The target is a GCN5-related N-acetyltransferase from Pseudomonadota.

Target sequence: MDSTDATDPDDRPDRPRLTVGPVHDAELPALVALWQACNLVMPYNDPLDDIAFARGRSHSEVLVGRLDGRPVASVMAGHDGHRGWLYYVAVDPTCRQQGLGTDIVTAGEDWLRRHGVRKVLLMIRETNTAVKAFYEKVGYNAVPRVVMERWL

Starting binder, a 70-residue minibinder: GVAGLKAAGFPVALFRKLVEVQARQFADAKSEEDQLSRILEVFKGTQFGDQLAKYLSEEEAKEFMRRLLQ

Co-folded model of the target and the binder:
């Protein structure tokens, strides 16, 4: 089940747009529920720890996209002094096909651009062809790489 | 009841952490009852709130949260 909707086709110029900004504490239940609905919360990850670690820093932030004050999208944007990264990109499954995926990714890119980042990266499960197609449509290039990980 | 909520797989540990954050948000409430009511309102409309309402009345949900905060 994908957290990003590759069929986000509403390109009308007057369509509803997200109001985007850093997450507020009162929004944490809604944000965590959004991540659960998008299958972004694994048993081995604590989403509140991830939010606390990333939010409000010079090099990273957790952004929430809102419609009429209601959290419906998110992106965690950060950089490592070299490249930008997007994590936790989510759109409420009940709000698909309204252009919100493009809106929230653009907001993450704008945050990174304002912080001096010139290239942004993200990771997609290899089998997730719908999410890959979405990012290609918005201008990303798939680059073959092997990701190596280790718990510290 | 709480037993049914837990048997349905409600993520109690995660929920406790969320409640603790909200309790700090409303630390200046005029009473514990007011604080718990405001916390419960934050969860309404979320998956957490829907699961609570399926198994608990509002008063039972407040008592559940009170016990988590102890």
């Amino acid at each position: 089940m994908d957290s990003t909707d590759a069929t986000d086709p509403d390109d009308r110029p007057d369509r509803p747009r997200l109001t985007v900004g850093p997450v507020h504490d009162a929004e944490l239940p809604a944000l965590v529920a959004l991540w659960q609905a998008c299958n972004l919360v694994m048993p081995y990850n604590d989403p509140l720890d991830d939010i606390a670690f990333a939010r409000g820093r010079s090099h990273s932030e957790v952004l929430v996209g809102r419609l009429d004050g209601r959290p419906v999208a998110s992106v965690m944007a950060g950089h490592d002094g070299h490249r930008g990264w997007l994590y936790y990109v989510a759109v409420d499954p009940t709000c698909r096909q309204q252009g919100l995926g493009t809106d929230i990714v653009t907001a993450g890119e704008d945050w990174l651009r304002r912080h001096g980042v010139r290239k942004v990266l993200l990771m997609i499960r290899e089998t997730n062809t719908a999410v890959k197609a979405f990012y290609e449509k918005v201008g990303y290039n798939a680059v073959p790489r092997v990701v190596m990980e280790r718990w510290l | 009841g709480v037993a049914g909520l837990k048997a349905a797989g409600f993520p109690v540990a995660l929920f406790r952490k969320l409640v603790e954050v909200q309790a700090r948000q409303f630390a200046d409430a005029k009473s514990e009852e007011d604080q718990l009511s405001r916390i419960l309102e934050v969860f309404k409309g979320t998956q957490f709130g829907d699961q609570l309402a399926k198994y608990l009345s509002e008063e039972e949900a407040k008592e559940f949260m009170r016990r988590l905060l102890q």

All structures and binding effects described here were computed, not measured.

The first design carried Q22K, in the binder's second helix. Q22 had hydrogen-bonded to the backbone of target D25 and rested against target P29. Predicted binding was far weaker than for the starting design, and no reliable binding mode emerged. A long, charged lysine may have been hard to accommodate so close to the proline ring.

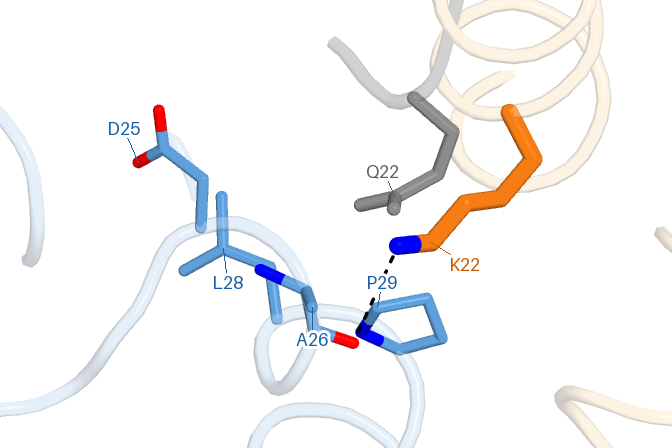
Q22K beside target D25, A26, L28 and P29, with the old side chain in gray, the new one in orange and target residues in blue. Only one of the repeated predictions is pictured each time, with dashes for its possible hydrogen bonds; some don't hold up in repeat predictions, and the text doesn't count them.

Next, the starting design received L14F in helix 2 and F48H in helix 4. L14 had sat against target V32, P47 and L48, and F48 against target V32 and A33. The pair ranked far lower, with the binder's placement uncertain. Extra bulk at 14 or added polarity at 48 could each have disturbed the nonpolar packing around target V32.

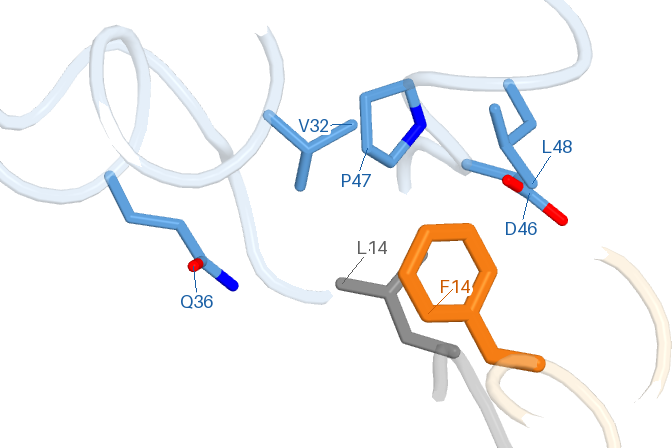
L14F with target V32, Q36, D46, P47 and L48.

Q22H was combined with F43S, in helix 3. Both original residues had touched target P29, with Q22 also making its backbone hydrogen bond. This design was far inferior to the start by the score and could not be placed with confidence. Serine offers little to cover a proline ring, though the histidine may have shared the blame.

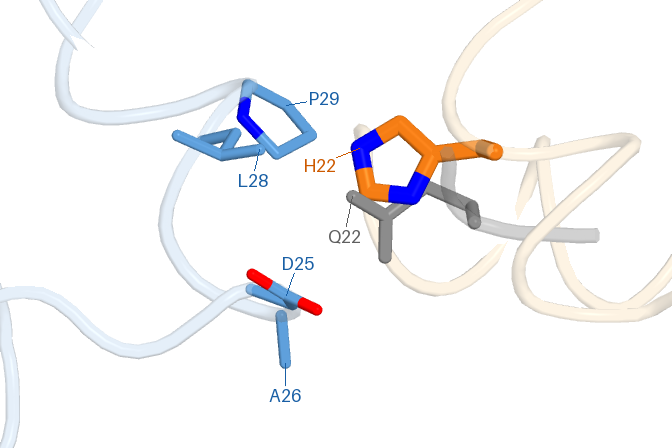
Q22H near target D25, A26, L28 and P29.

Q25L replaced a helix 2 glutamine that lay against target D25. The design was predicted to bind more tightly than the start and became the best design so far. Leucine kept that contact and also reached target A26, whose methyl group probably suited a nonpolar neighbor.

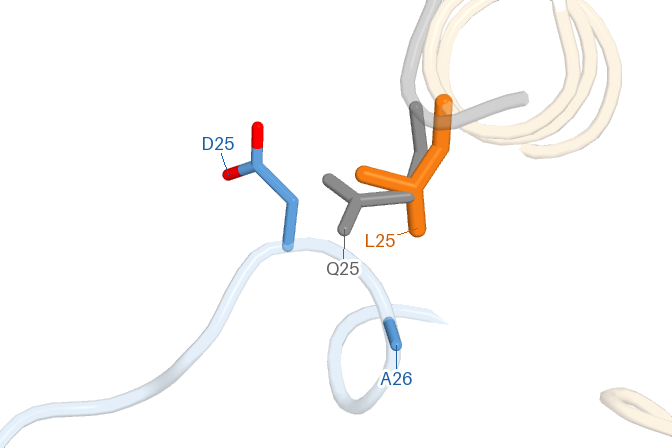
Q25L next to target D25 and A26.

On that background came P11Y and L14V. Binder P11, in a loop, had only grazed target Q36, whereas L14 packed against target V32, P47 and L48. The result ranked lower. Tyrosine found target V41, but valine merely brushed target V32 and L48. The shorter side chain plausibly gave up more than the tyrosine added, although the effects were not separated.

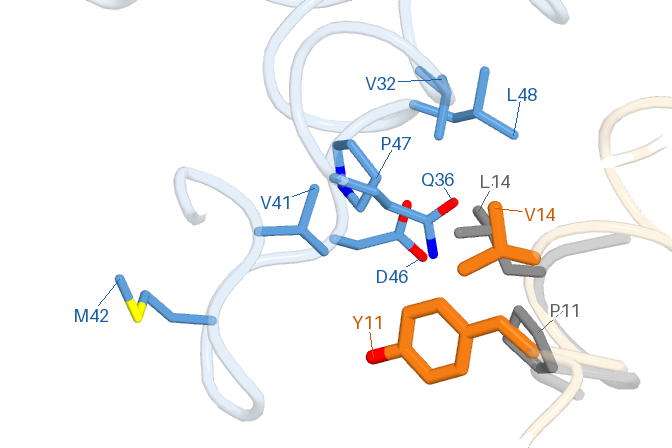
P11Y and L14V among target V32, Q36, V41, D46, P47 and L48.

K17R and V21I were tried together, both in helix 2. K17 had formed a salt bridge with target D46 and leaned on target L48, while V21 touched target D25. Predicted binding was stronger, and both mutations joined Q25L in the best design so far. Arginine kept the lysine's contacts and added a salt bridge to target D49, as its broad guanidinium group can engage neighboring carboxylates. Isoleucine extended the packing to target L28 and L48. Either or both could explain the gain.

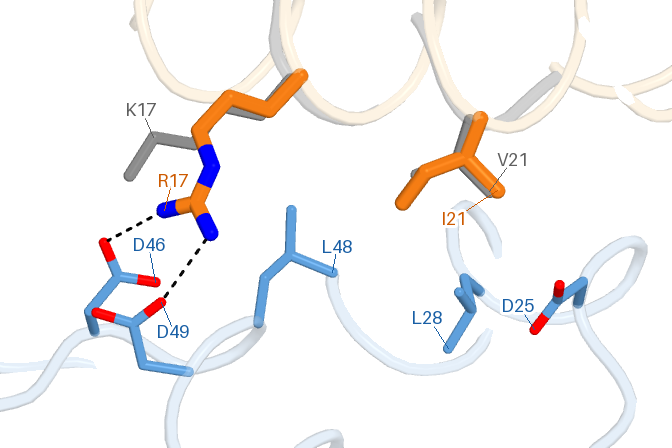
K17R and V21I with target D25, L28, D46, L48 and D49.

In helix 4, Q47M was paired with F48V. Q47 had only skimmed target A33, Q36 and A37, and F48 had covered target V32 and A33. The design ranked far below the best so far. Methionine settled against target Q36 and A37, but valine left the phenylalanine's patch and scarcely reached target Q36. Binder L14 also lost target V32, and binder I21 lost target L48, suggesting that the large ring had helped seat the wider interface.

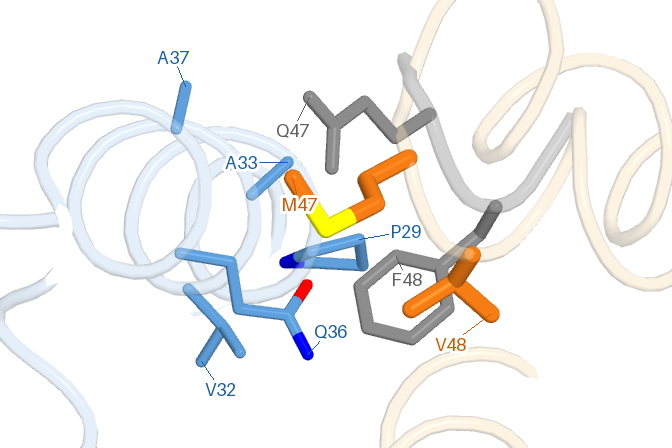
Q47M and F48V facing target P29, V32, A33, Q36 and A37.

F43L changed the helix 3 residue lying on target P29. It was inferior by the score. Leucine still touched the proline, so the contacts alone did not explain the drop. Aromatic rings often stack well on proline, which may have given phenylalanine the edge.

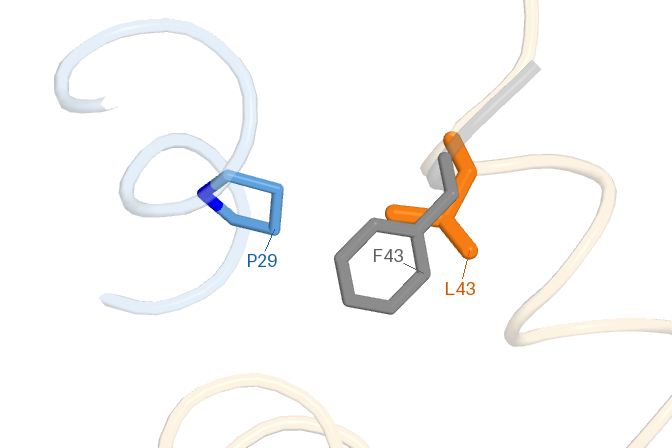
F43L at target P29.

I21R put a positive charge where isoleucine had packed against target D25, L28 and L48. The design was predicted to bind far more weakly, and no dependable pose was found. Despite the nearby aspartate, arginine was probably too long and polar for a spot flanked by the target's leucines.

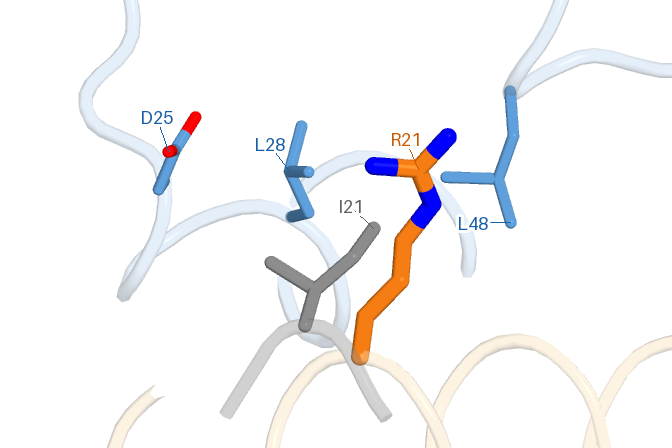
I21R beside target D25, L28 and L48.

F43I and F48T replaced the rings resting on target P29 and on target V32 and A33, respectively. This design ranked far lower, with no trustworthy placement on the target. Losing both broad side chains likely removed too much nonpolar cover from that target helix.

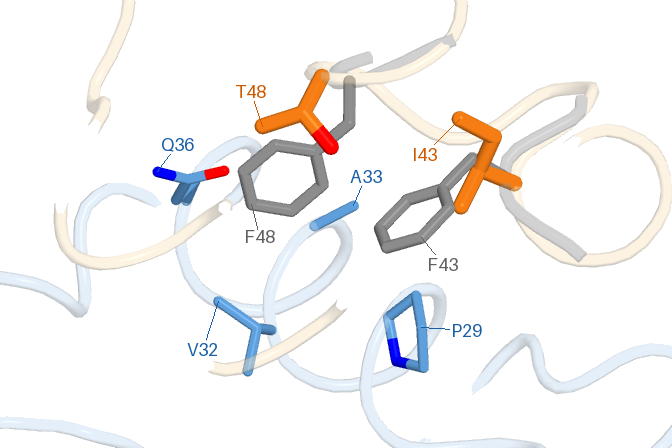
F43I and F48T in superimposed designs, with target P29, V32, A33 and Q36.

F43I was then made alone, again replacing the ring on target P29. Predicted binding was weaker than for the best design so far, though less drastically than with the pair. Isoleucine kept the proline contact, as leucine had, reinforcing the inference that an aromatic face fit better here. The comparison also indicated that F48T had added damage of its own.

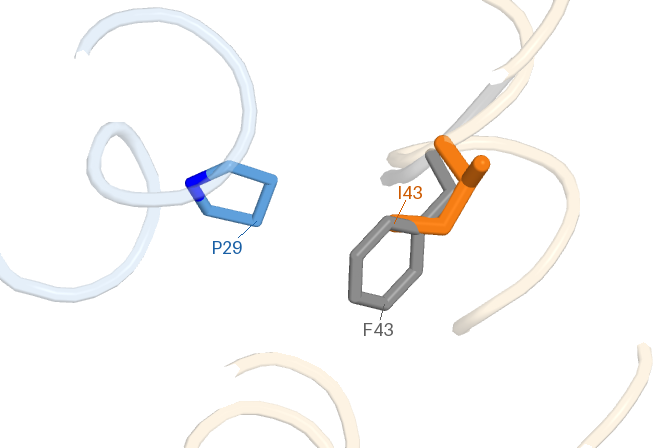
F43I against target P29.

L25F enlarged the binder residue touching target D25 and A26. By the score, it was far inferior. Phenylalanine retained target A26 but lost D25, so the rigid ring apparently could not lie across both as leucine did.

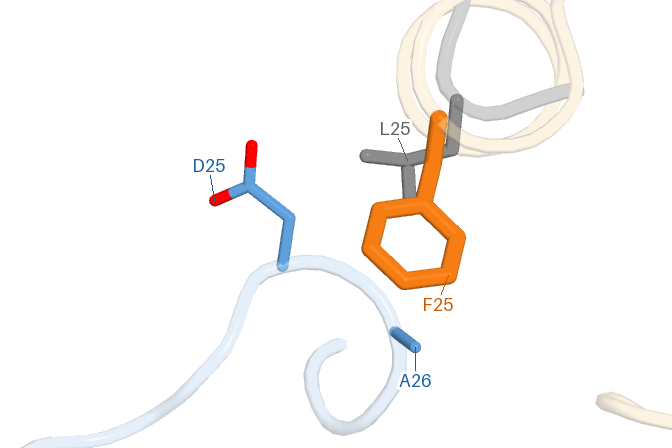
L25F with target D25 and A26.

Another design combined I21Q and Q22A. I21 had contacted target D25, L28 and L48, while Q22 touched target P29 and hydrogen-bonded to the D25 backbone. It ranked far lower. The new glutamine made its own bond to that backbone and kept target L28, but the alanine had no lasting contact. Binder L14 also came away from target L48, and binder L18 from target L28. A relocated hydrogen bond seemingly could not make up for so much lost packing.

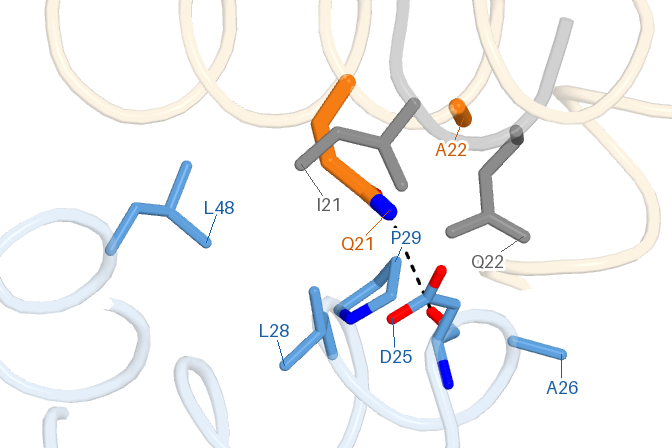
I21Q and Q22A near target D25, A26, L28, P29 and L48.

L14F returned as a single mutation, replacing the leucine against target V32, P47 and L48. It was predicted to bind more weakly than the best design so far. Phenylalanine touched the same residues, leaving no obvious cause, though it may have been too bulky. The earlier pairing with F48H had fallen further, which cast suspicion on the histidine, but the backgrounds differed.

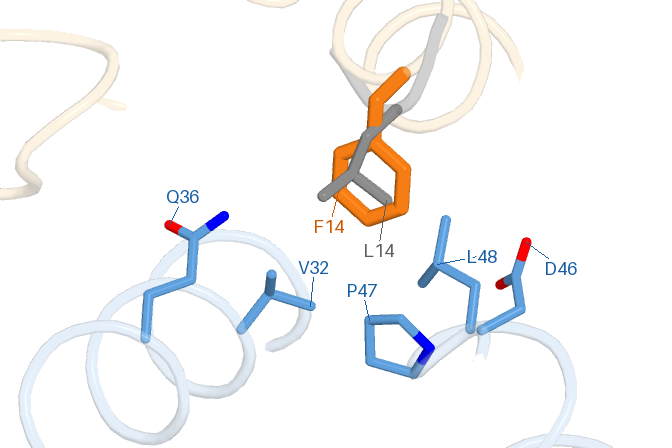
L14F among target V32, Q36, D46, P47 and L48.

L18A trimmed a helix 2 residue that lay against target L28, P29 and L48. Predicted binding was much weaker. The binder adopted a different pose, in which alanine only brushed target Q36. Leucine had probably anchored the helix by filling the space between those nonpolar residues.

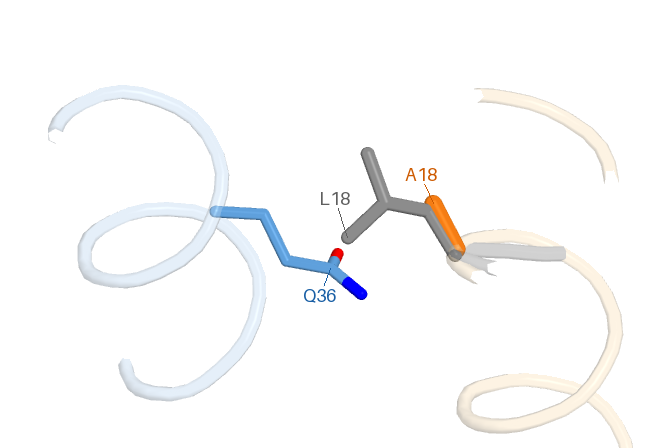
L18A in superimposed designs, with target Q36.

I21L swapped the isoleucine touching target D25, L28 and L48 for its isomer. The design ranked far lower. Leucine held on to target L48 alone. Because the two side chains are equal in size, shape was the likely cause: isoleucine branches right next to the backbone, as the original valine did.

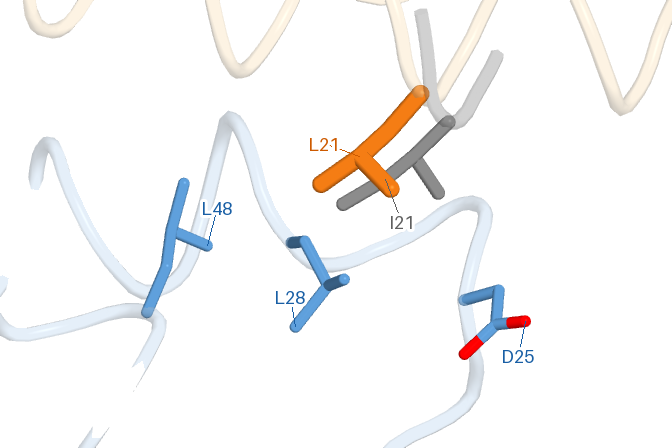
I21L with target D25, L28 and L48.

V42L lengthened a helix 3 residue that had rested on target P29. This design was superior by the score and took over as the best so far. Leucine packed against target A26 instead, and binder T46, in the following loop, gained a contact with target A33. The longer reach may have seated helix 3 better, while binder F43 still covered the proline.

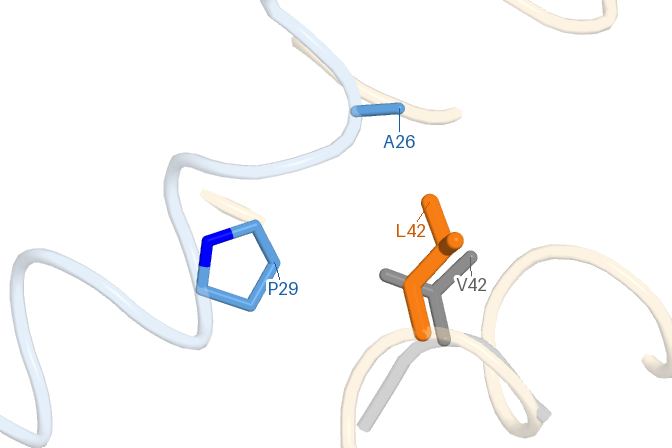
V42L beside target A26 and P29.

Q22L and Q47S were added to that design. Q22 had supplied the hydrogen bond to the target D25 backbone and touched target P29, whereas Q47 had only glanced off target A33, Q36 and A37. Predicted binding was stronger, so both mutations were carried forward. Leucine kept the proline contact without the hydrogen bond, serine lightly touched target A33 and Q36, and binder T46 lost its contact with target A33. The hydrogen bond was therefore dispensable in this setting. Nonpolar packing on the proline may have replaced it, but neither mutation was tested alone.

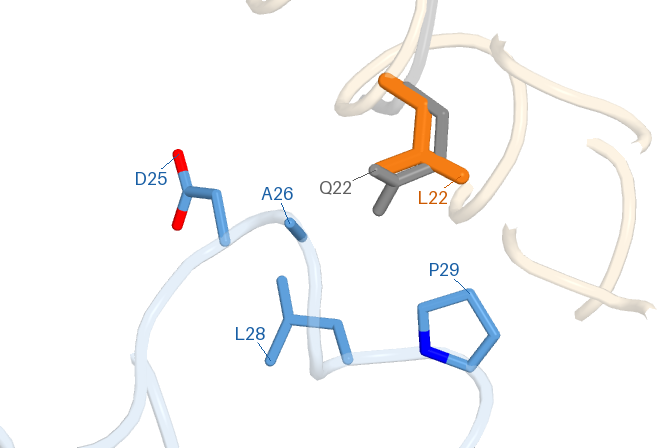
Q22L near target D25, A26, L28 and P29.

I21Y was made together with L25M. I21 had packed against target D25, L28 and L48, and L25 against target D25 and A26. The design ranked below the best so far. Tyrosine hydrogen-bonded to target D25 and kept L28 but lost L48, while methionine retained only target D25. Binder T46 picked up target P29, and binder L14 lost target L48. Once more, a new polar contact did not appear to repay the lost nonpolar ones.

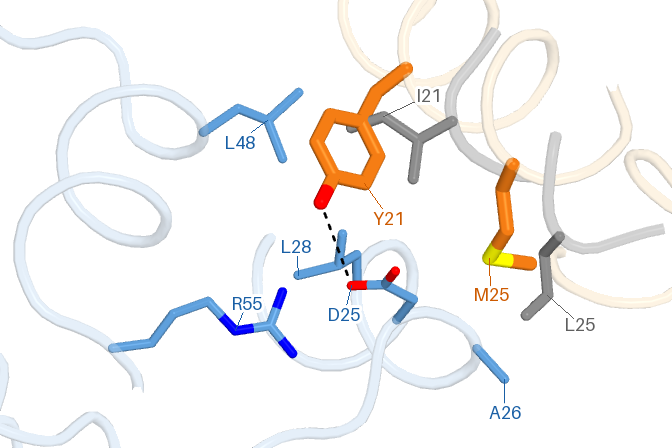
I21Y and L25M with target D25, A26, L28, L48 and R55.

The best design overall carried K17R, V21I, Q22L, Q25L, V42L and Q47S. It ranked far higher than the start, and its interface was predicted with confidence.

Final sequence: GVAGLKAAGFPVALFRRLVEILARLFADAKSEEDQLSRILELFKGTSFGDQLAKYLSEEEAKEFMRRLLQ

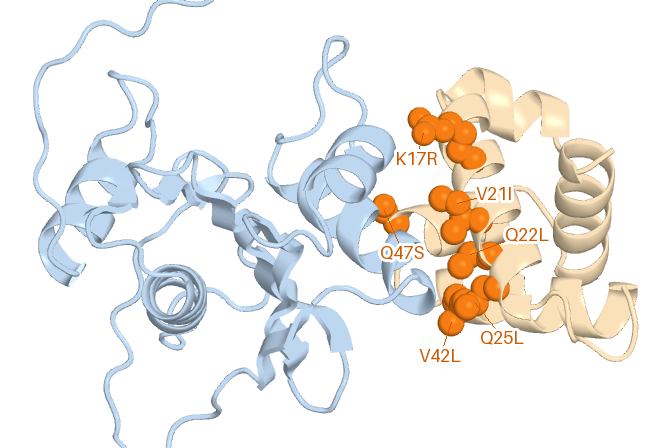
The final complex, with the target in pale blue, the binder in pale orange and side chains that differ from the start as orange spheres.

Overall, the predictions favored closely fitted nonpolar side chains along the target helix from D25 to A33 and around target P47 and L48. Binder helix 2 carried most of the interface. It did best with leucine at 14 and 18, isoleucine at 21, and leucine at 22 and 25, plus arginine at 17 to pair with target D46 and D49. The preferences at 17 and 22 rested partly on paired mutations. Elsewhere on the binder, the predictions favored leucine at 42 against target A26, phenylalanine at 43 on target P29, and phenylalanine at 48 over target V32 and A33. Binder T46 rested on target A30, while position 47 stayed peripheral.

The predictions argued against shrinking binder L14 or L18, placing phenylalanine at 14 or 25, removing the rings at 43 or 48, and putting a positive charge at 21 or 22. Position 21 was especially sensitive to shape, disfavoring even leucine, and designs that traded its packing for a hydrogen bond ranked lower.